The starting design was a 117-residue nanobody set against bS16, a protein of the bacterial small ribosomal subunit. It lay across the target's strands and neighbouring loops, using all three CDRs and a little of its framework.

Target sequence: MPVKMRLKRLGTKKRPCYRIVVADVRSPRDGQVVEEVGLYQPLTDPATIEINEEAAIKHIMNGVMPTQTVKGLLKKKGILAKIHELKSKKK

Starting nanobody sequence: QVQLQESGGGLVQPGGSLRLSCAASGFTFSEAYLRWYRQAPGEEREFVAFISRRFGSINYADSVKGRFTISRDNGKNTLYLQMNSLKPEDTAVYFCVAQIYPYRFSWGQGTQVTVSS

This is the structural model for those sequences.
Amino acid sequence: MPVKMRLKRLGTKKRPCYRIVVADVRSPRDGQVVEEVGLYQPLTDPATIEINEEAAIKHIMNGVMPTQTVKGLLKKKGILAKIHELKSKKK
Amino acid sequence: QVQLQESGGGLVQPGGSLRLSCAASGFTFSEAYLRWYRQAPGEEREFVAFISRRFGSINYADSVKGRFTISRDNGKNTLYLQMNSLKPEDTAVYFCVAQIYPYRFSWGQGTQVTVSS
Repeated sequence: MPVKMRLKRLGTKKRPCYRIVVADVRSPRDGQVVEEVGLYQPLTDPATIEINEEAAIKHIMNGVMPTQTVKGLLKKKGILAKIHELKSKKK
Repeated sequence: QVQLQESGGGLVQPGGSLRLSCAASGFTFSEAYLRWYRQAPGEEREFVAFISRRFGSINYADSVKGRFTISRDNGKNTLYLQMNSLKPEDTAVYFCVAQIYPYRFSWGQGTQVTVSS
């Protein structure tokens, strides 16, 4: 089943909070998810970015596509660089 | 009742090291995002370091990268800041801050760090 890694909105306009989730592309945005892999709060100082690196790497290595926004968060935390290293080293 | 108590501050020569501790109680420590801030006299409070509640997500202010290390021990309900290669510009009161999910912030009273010849 095609799945994506995307933000699931929580919180309010003044205090936005997002879960970073792996979910089926056909699921409603407020529907069930395959796995929660992190949390993002853009308006804290600094922004709160919490990512389960091991889970995120596992899903992306298995073909899960992050949305553009999630890809930016993964890059900021150095996770995309680590995935690149893993793909260049086989076994 | 939430309590945060910093310790380990003091006077140190440039190039020296200090380890700050922050003992926490009154909340579920393992579920909090933890931060260090500092404030020099006459200055605004400045972000120093962040550690998430899980997975080892860490950030530093550019001015302290490579010199300071934040860590936490959930078994002891204690946040740490290892400060190496200290400079006079690191002189400030250092504050332990807990962000208790989702947006409740609690501040410690601070510990003075002075870097001077």

Every structure and binding outcome described here was computed, and none was measured. Residues are numbered sequentially along each chain, not by an antibody scheme.

The nanobody's Y33, S52, R53, R54 and F55 gathered around target E50, while Y33, R35, F50 and Q99 met target T48. On one side, CDR3 reached target R15, P16, L39, Q41 and T44. On the other, N59 in CDR2 hydrogen-bonded to K77 on a target helix. Framework residues Y37 and F47 met the target loop at D45 and P46. This design served as the first lead.

## Design 1: Q99->A

Q99->A, in CDR3, was predicted to be deleterious. The glutamine had hydrogen-bonded to target Q41 and T48, linking neighbouring strands. The variant could not be placed reliably on the target, plausibly because alanine has neither the reach nor the polar groups to make that link.

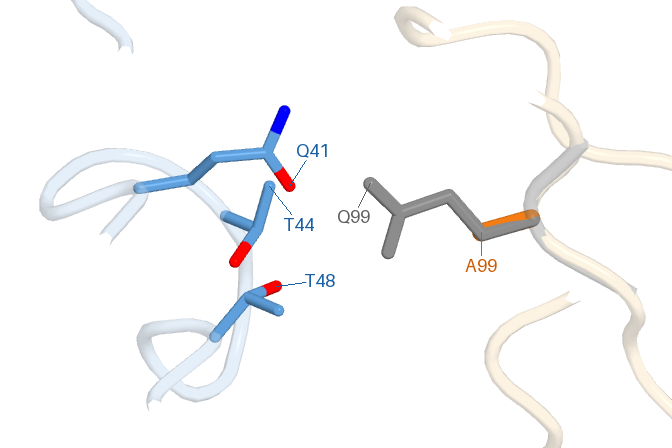
Q99->A overlaid on the lead's pose near Q41, T44 and T48, with the old side chain gray, the new one orange and target residues blue. The close-ups each come from a single predicted structure, whose polar contacts are dashed; some don't hold up in repeat predictions, and the text doesn't count them.

## Design 2: R35->I

The CDR1 mutation R35->I came out behind in the prediction. Arginine had hydrogen-bonded to target T48 and to the backbone of P46, which a short, branched hydrocarbon cannot do. No dependable pose emerged, so the loss of those bonds is only the likely explanation.

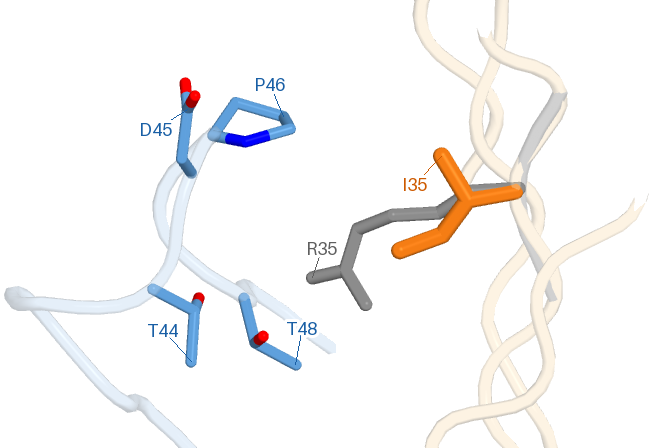
R35->I overlaid on the lead's pose beside target T44, D45, P46 and T48.

## Design 3: R53->Q

In CDR2, R53->Q was expected to hurt. The arginine had formed a salt bridge with target E50. Glutamine can hydrogen-bond but carries no charge, which may have suited this acidic spot less well, though the variant's placement was too uncertain to tell.

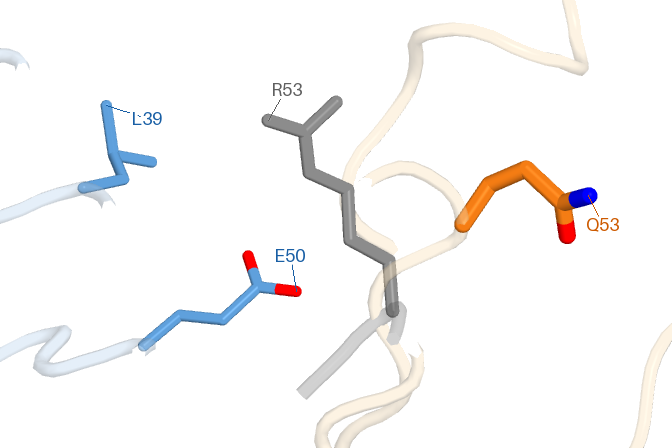
R53->Q shown with target L39 and E50.

## Design 4: Y101->L

For Y101->L in CDR3, the predicted effect was negative. The tyrosine had rested against target L39, and the variant had no trustworthy pose. Leucine is hydrophobic too, so the result suggested that the size or flat face of the ring mattered.

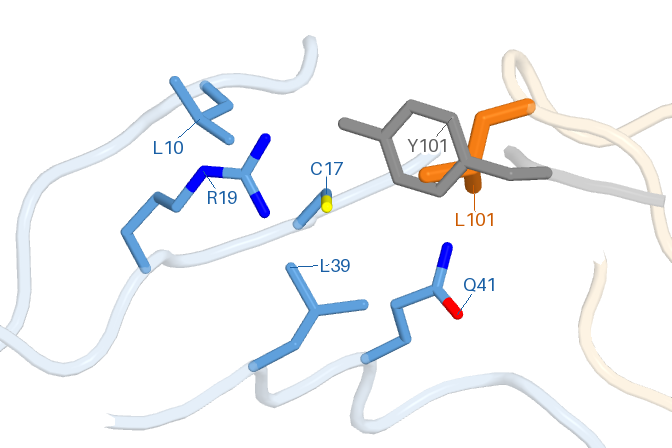
Y101->L among target L10, C17, R19, L39 and Q41.

## Design 5: F55->Q

F55->Q was predicted to diminish binding. This CDR2 phenylalanine had covered target E50, I51 and N52. A flexible amide might seem a fair partner for that largely polar stretch, but the complex became uncertain, perhaps for want of the ring's broad surface.

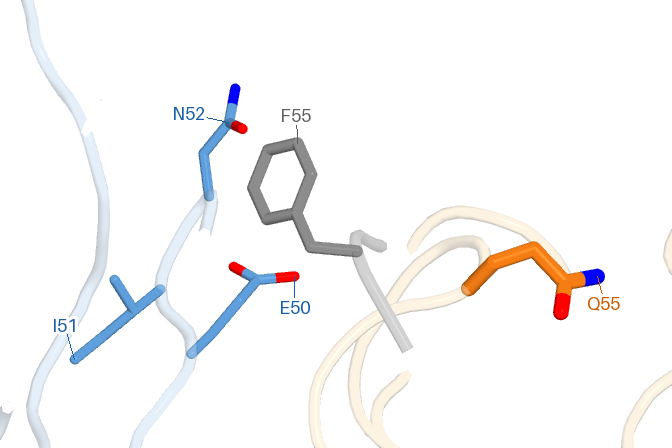
F55->Q overlaid on the lead's pose next to target E50, I51 and N52.

## Design 6: S57->E

The prediction put S57->E, also in CDR2, behind the current lead. Serine had only grazed target I49, E50, I51 and K77. Glutamate could in principle pair with K77, but it would also bring bulk and a like charge near E50. The modelling gave no reliable arrangement in which to check either effect.

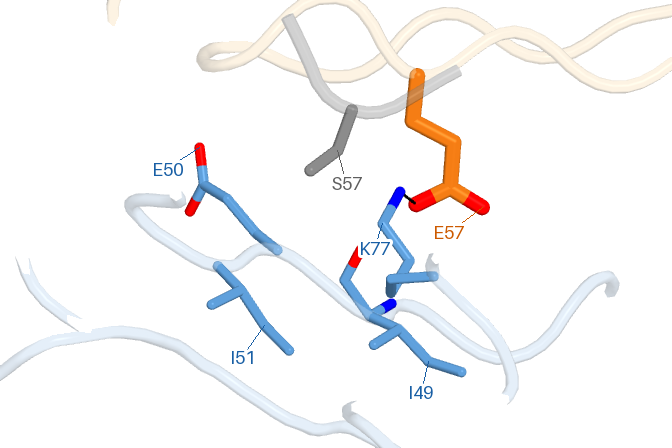
S57->E with target I49, E50, I51 and K77.

## Design 7: Y103->L

Y103->L was predicted to be deleterious. At this CDR3 position, tyrosine had leaned on target R15 and T44 and hydrogen-bonded to the backbone of R15 and P16. Leucine lacks both the ring and the hydroxyl, and with the variant's pose unresolved, their contributions could not be separated.

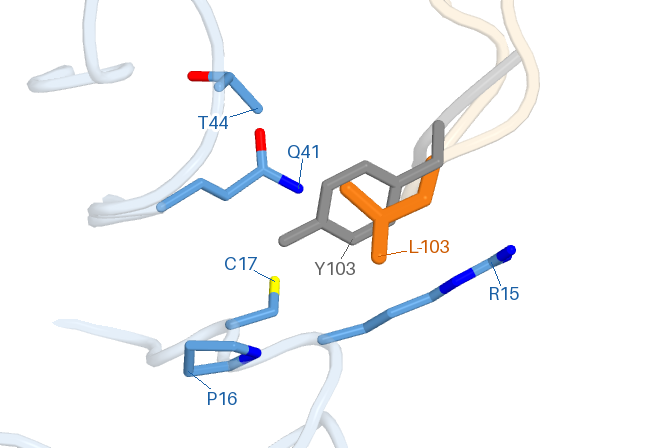
Y103->L near target R15, P16, C17, Q41 and T44.

## Design 8: R53->K

R53->K was expected to hurt binding. Lysine kept the positive charge that arginine had used to pair with target E50, yet the design found no convincing placement. Since glutamine had also fallen behind, arginine's length and flat guanidinium group may have mattered beyond charge alone.

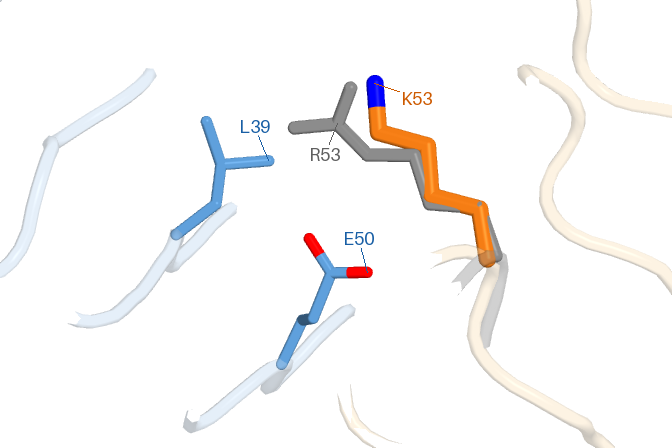
R53->K overlaid on the lead's pose beside target L39 and E50.

## Design 9: R54->H

The predicted effect of R54->H in CDR2 was negative. R54 had held target E50 through both a salt bridge and a backbone hydrogen bond. Histidine is shorter and mostly uncharged at neutral pH, so it was probably a poor substitute in the salt bridge. Its own contacts could not be established.

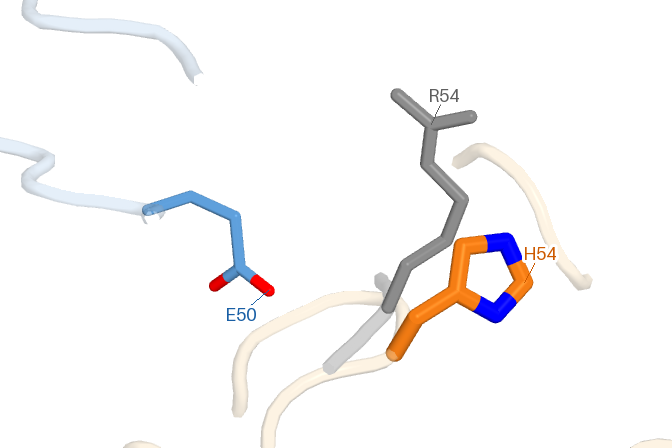
R54->H next to target E50.

## Design 10: F50->V

F50->V came out behind in the prediction. The ring of this CDR2 residue had lain against target T48. Valine would be likely to leave a gap beside that threonine, although the variant's pose was too doubtful to show one.

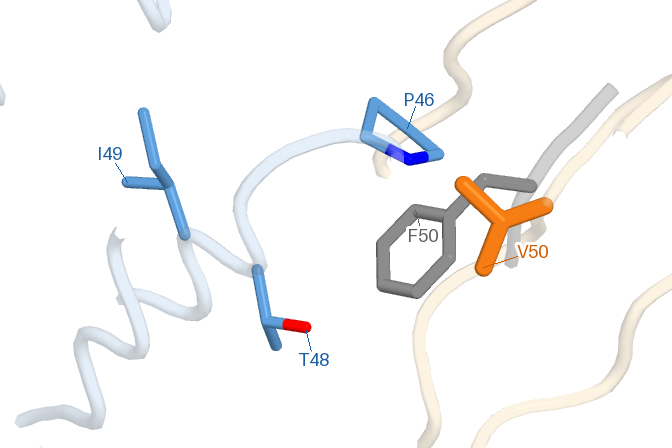
F50->V with target P46, T48 and I49.

## Design 11: F55->N

Asparagine at position 55, F55->N, was predicted to diminish binding. As with glutamine, a polar amide replaced the ring over target E50, I51 and N52, and no credible pose resulted. Hydrogen-bonding capacity apparently did not make up for the lost surface.

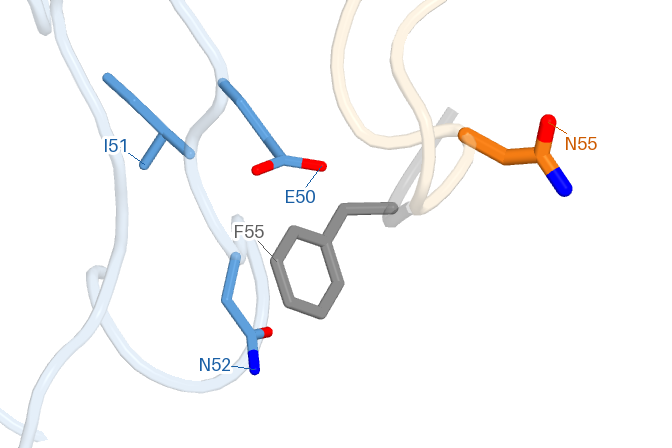
F55->N overlaid on the lead's pose near target E50, I51 and N52.

## Design 12: S57->R

S57->R was expected to hurt. It put a long, positive side chain where serine had brushed target E50, K77 and their neighbours, and the binding mode became uncertain. With both charges now unfavorable here, limited room seemed a simpler explanation than the sign of the charge.

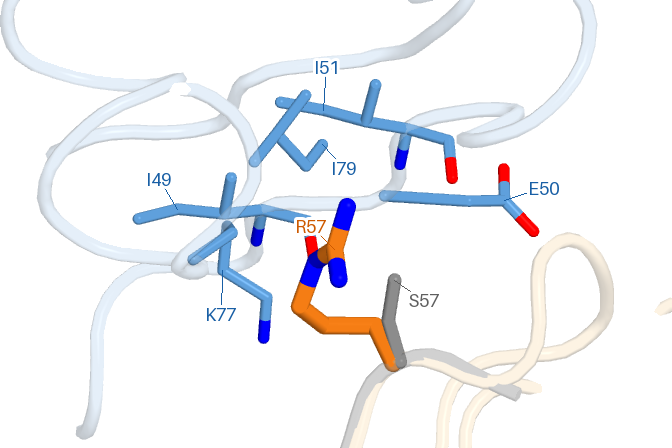
S57->R overlaid on the lead's pose among target I49, E50, I51, K77 and I79.

## Design 13: F55->P

For F55->P, the predicted effect was negative. Proline removed the aromatic cover from target E50, I51 and N52, and it also constrains the backbone, which could have distorted CDR2. Without a dependable pose, neither cause could be singled out.

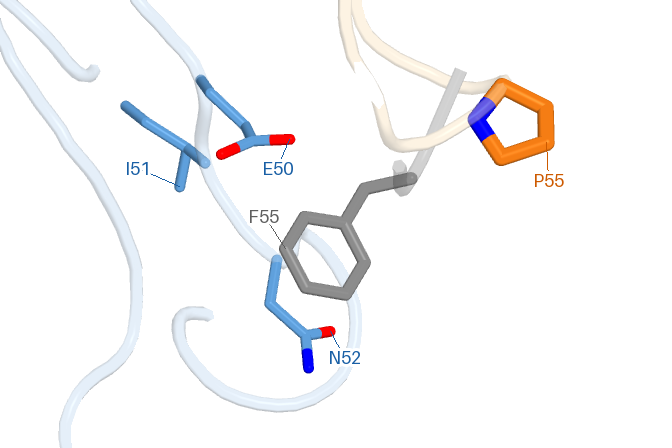
F55->P overlaid on the lead's pose beside target E50, I51 and N52.

## Design 14: Y101->W

Y101->W was predicted to boost binding. Where tyrosine had rested on target L39, tryptophan kept that contact and extended to L10 and C17. Together with the leucine result, this suggested a hydrophobic patch best covered by a large, flat ring. Elsewhere, the nanobody's R54 gained a salt bridge with target E36 and settled against E50, which may also have contributed. This design became the current lead.

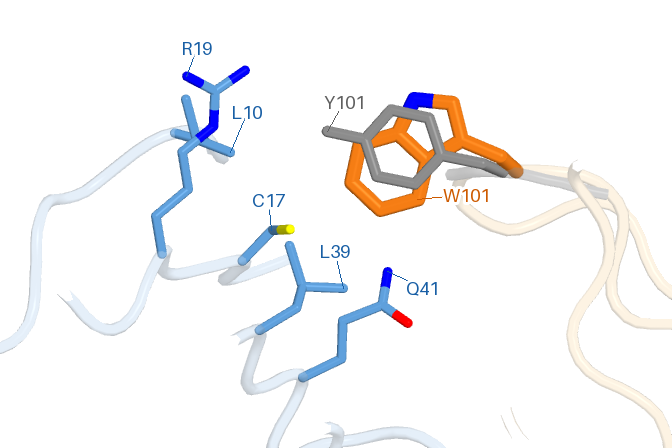
Y101->W among target L10, C17, R19, L39 and Q41.

## Design 15: F55->W

Added to that lead, F55->W was predicted to be beneficial. Tryptophan kept the contacts with target E50 and N52, gave up I51, and reached V37 and G38 on the neighbouring strand. Glycine has no side chain, so it can let a broad ring lie close to the backbone. A need for aromatic surface would also explain why glutamine, asparagine and proline had fallen behind. The current lead now carried both tryptophans.

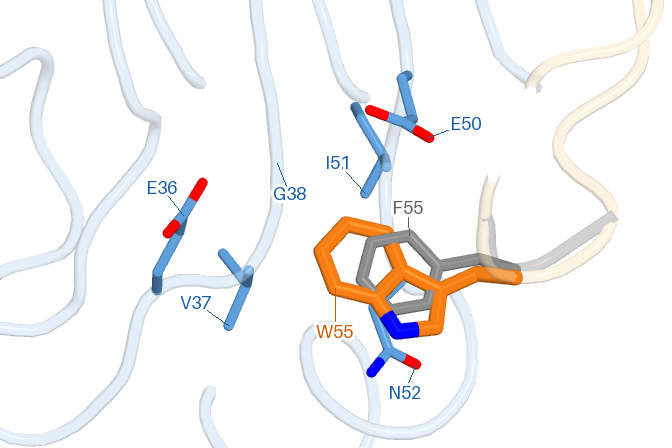
F55->W with target E36, V37, G38, E50, I51 and N52.

## Design 16: I58->T

I58->T, in CDR2, was predicted to be neutral. In the current lead, I58 hydrogen-bonded to target K77 through its backbone, and threonine did the same. A main-chain contact can survive a change of side chain, which probably accounted for the tie. The mutation was not carried forward.

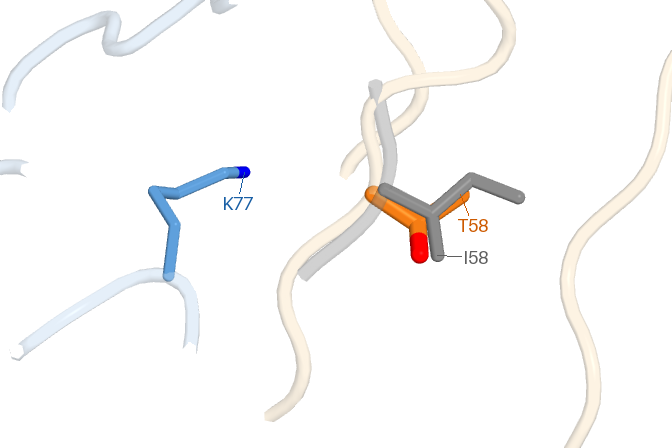
I58->T beside target K77.

## Design 17: R53->Y

R53->Y came out behind the current lead in the prediction. By this stage R53 only skimmed target E50, and tyrosine made no consistent target contact, but the pose shifted. The nanobody's S52 traded its close packing with E50 for a hydrogen bond, S57 also bonded to E50, and W55 met target E36. Meanwhile, Y33 lost its contact with target T48, and R54 lost its backbone bond to E50.

The new contacts evidently did not repay those losses. Arginine may have helped position CDR2 even with little direct contact, an idea that also fitted the glutamine and lysine results. R53 was retained.

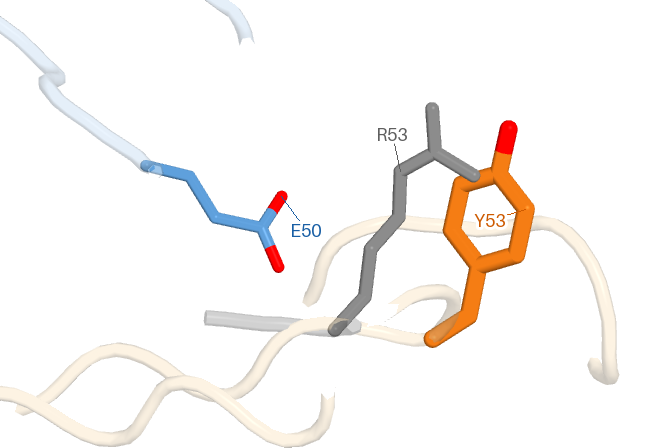
R53->Y near target E50.

## Design 18: N59->D

N59->D, in CDR2, was expected to help. The asparagine had hydrogen-bonded to target K77 at the start, but in the current lead it made only glancing contact with K76 and K77. Aspartate sat against K77 and formed a salt bridge with it. The two side chains are nearly the same size, so the added negative charge beside these lysines was the likely source of the gain. The mutation was kept.

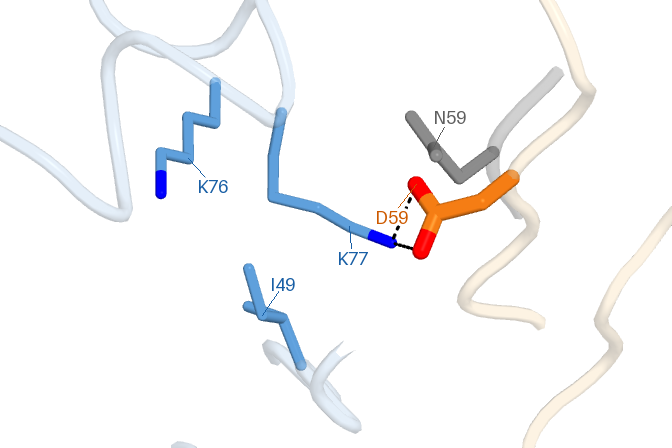
N59->D with target I49, K76 and K77.

## What the target wants

The best design combined Y101->W, F55->W and N59->D. It came out far ahead of the start in the prediction, although its modelled interface was only moderately confident.

Final nanobody sequence: QVQLQESGGGLVQPGGSLRLSCAASGFTFSEAYLRWYRQAPGEEREFVAFISRRWGSIDYADSVKGRFTISRDNGKNTLYLQMNSLKPEDTAVYFCVAQIWPYRFSWGQGTQVTVSS

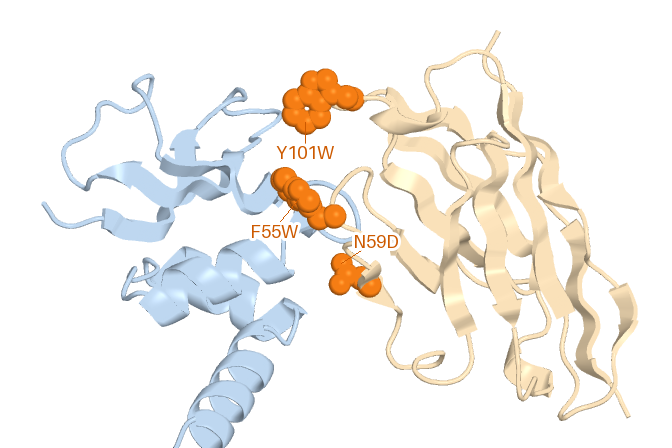
The whole final complex, with the target pale blue, the nanobody pale orange and the side chains that differ from the start as orange spheres.

The predictions favored a polar core flanked by large aromatic rings. At the core, target T48 took hydrogen bonds from the nanobody's R35 and Q99, with Q99 also reaching target Q41, while F50 and Y33 lay against the threonine. Target E50 was held by a hydrogen bond from Y33 and a salt bridge from R54, which also paired with target E36. Arginine was preferred at binder position 53 over every replacement tried, even though its direct contact faded.

On the flanks, the predictions favored tryptophan at binder position 101, over target L10, C17 and L39, and at position 55, over target V37, G38, E50 and N52. Tyrosine was preferred to leucine at position 103, against the target's R15 and P16 loop. Near target K77, the favored arrangement was aspartate at binder position 59 and a small serine at 57, which in the final model hydrogen-bonded to K77 and the backbone of I51. Position 58 contributed through its backbone and accepted either isoleucine or threonine.

The predictions argued against shrinking the aromatics at binder positions 50, 55, 101 and 103, removing the long hydrogen-bonding side chains at 35 and 99, replacing the arginines at 53 and 54, or putting a long, charged residue at 57.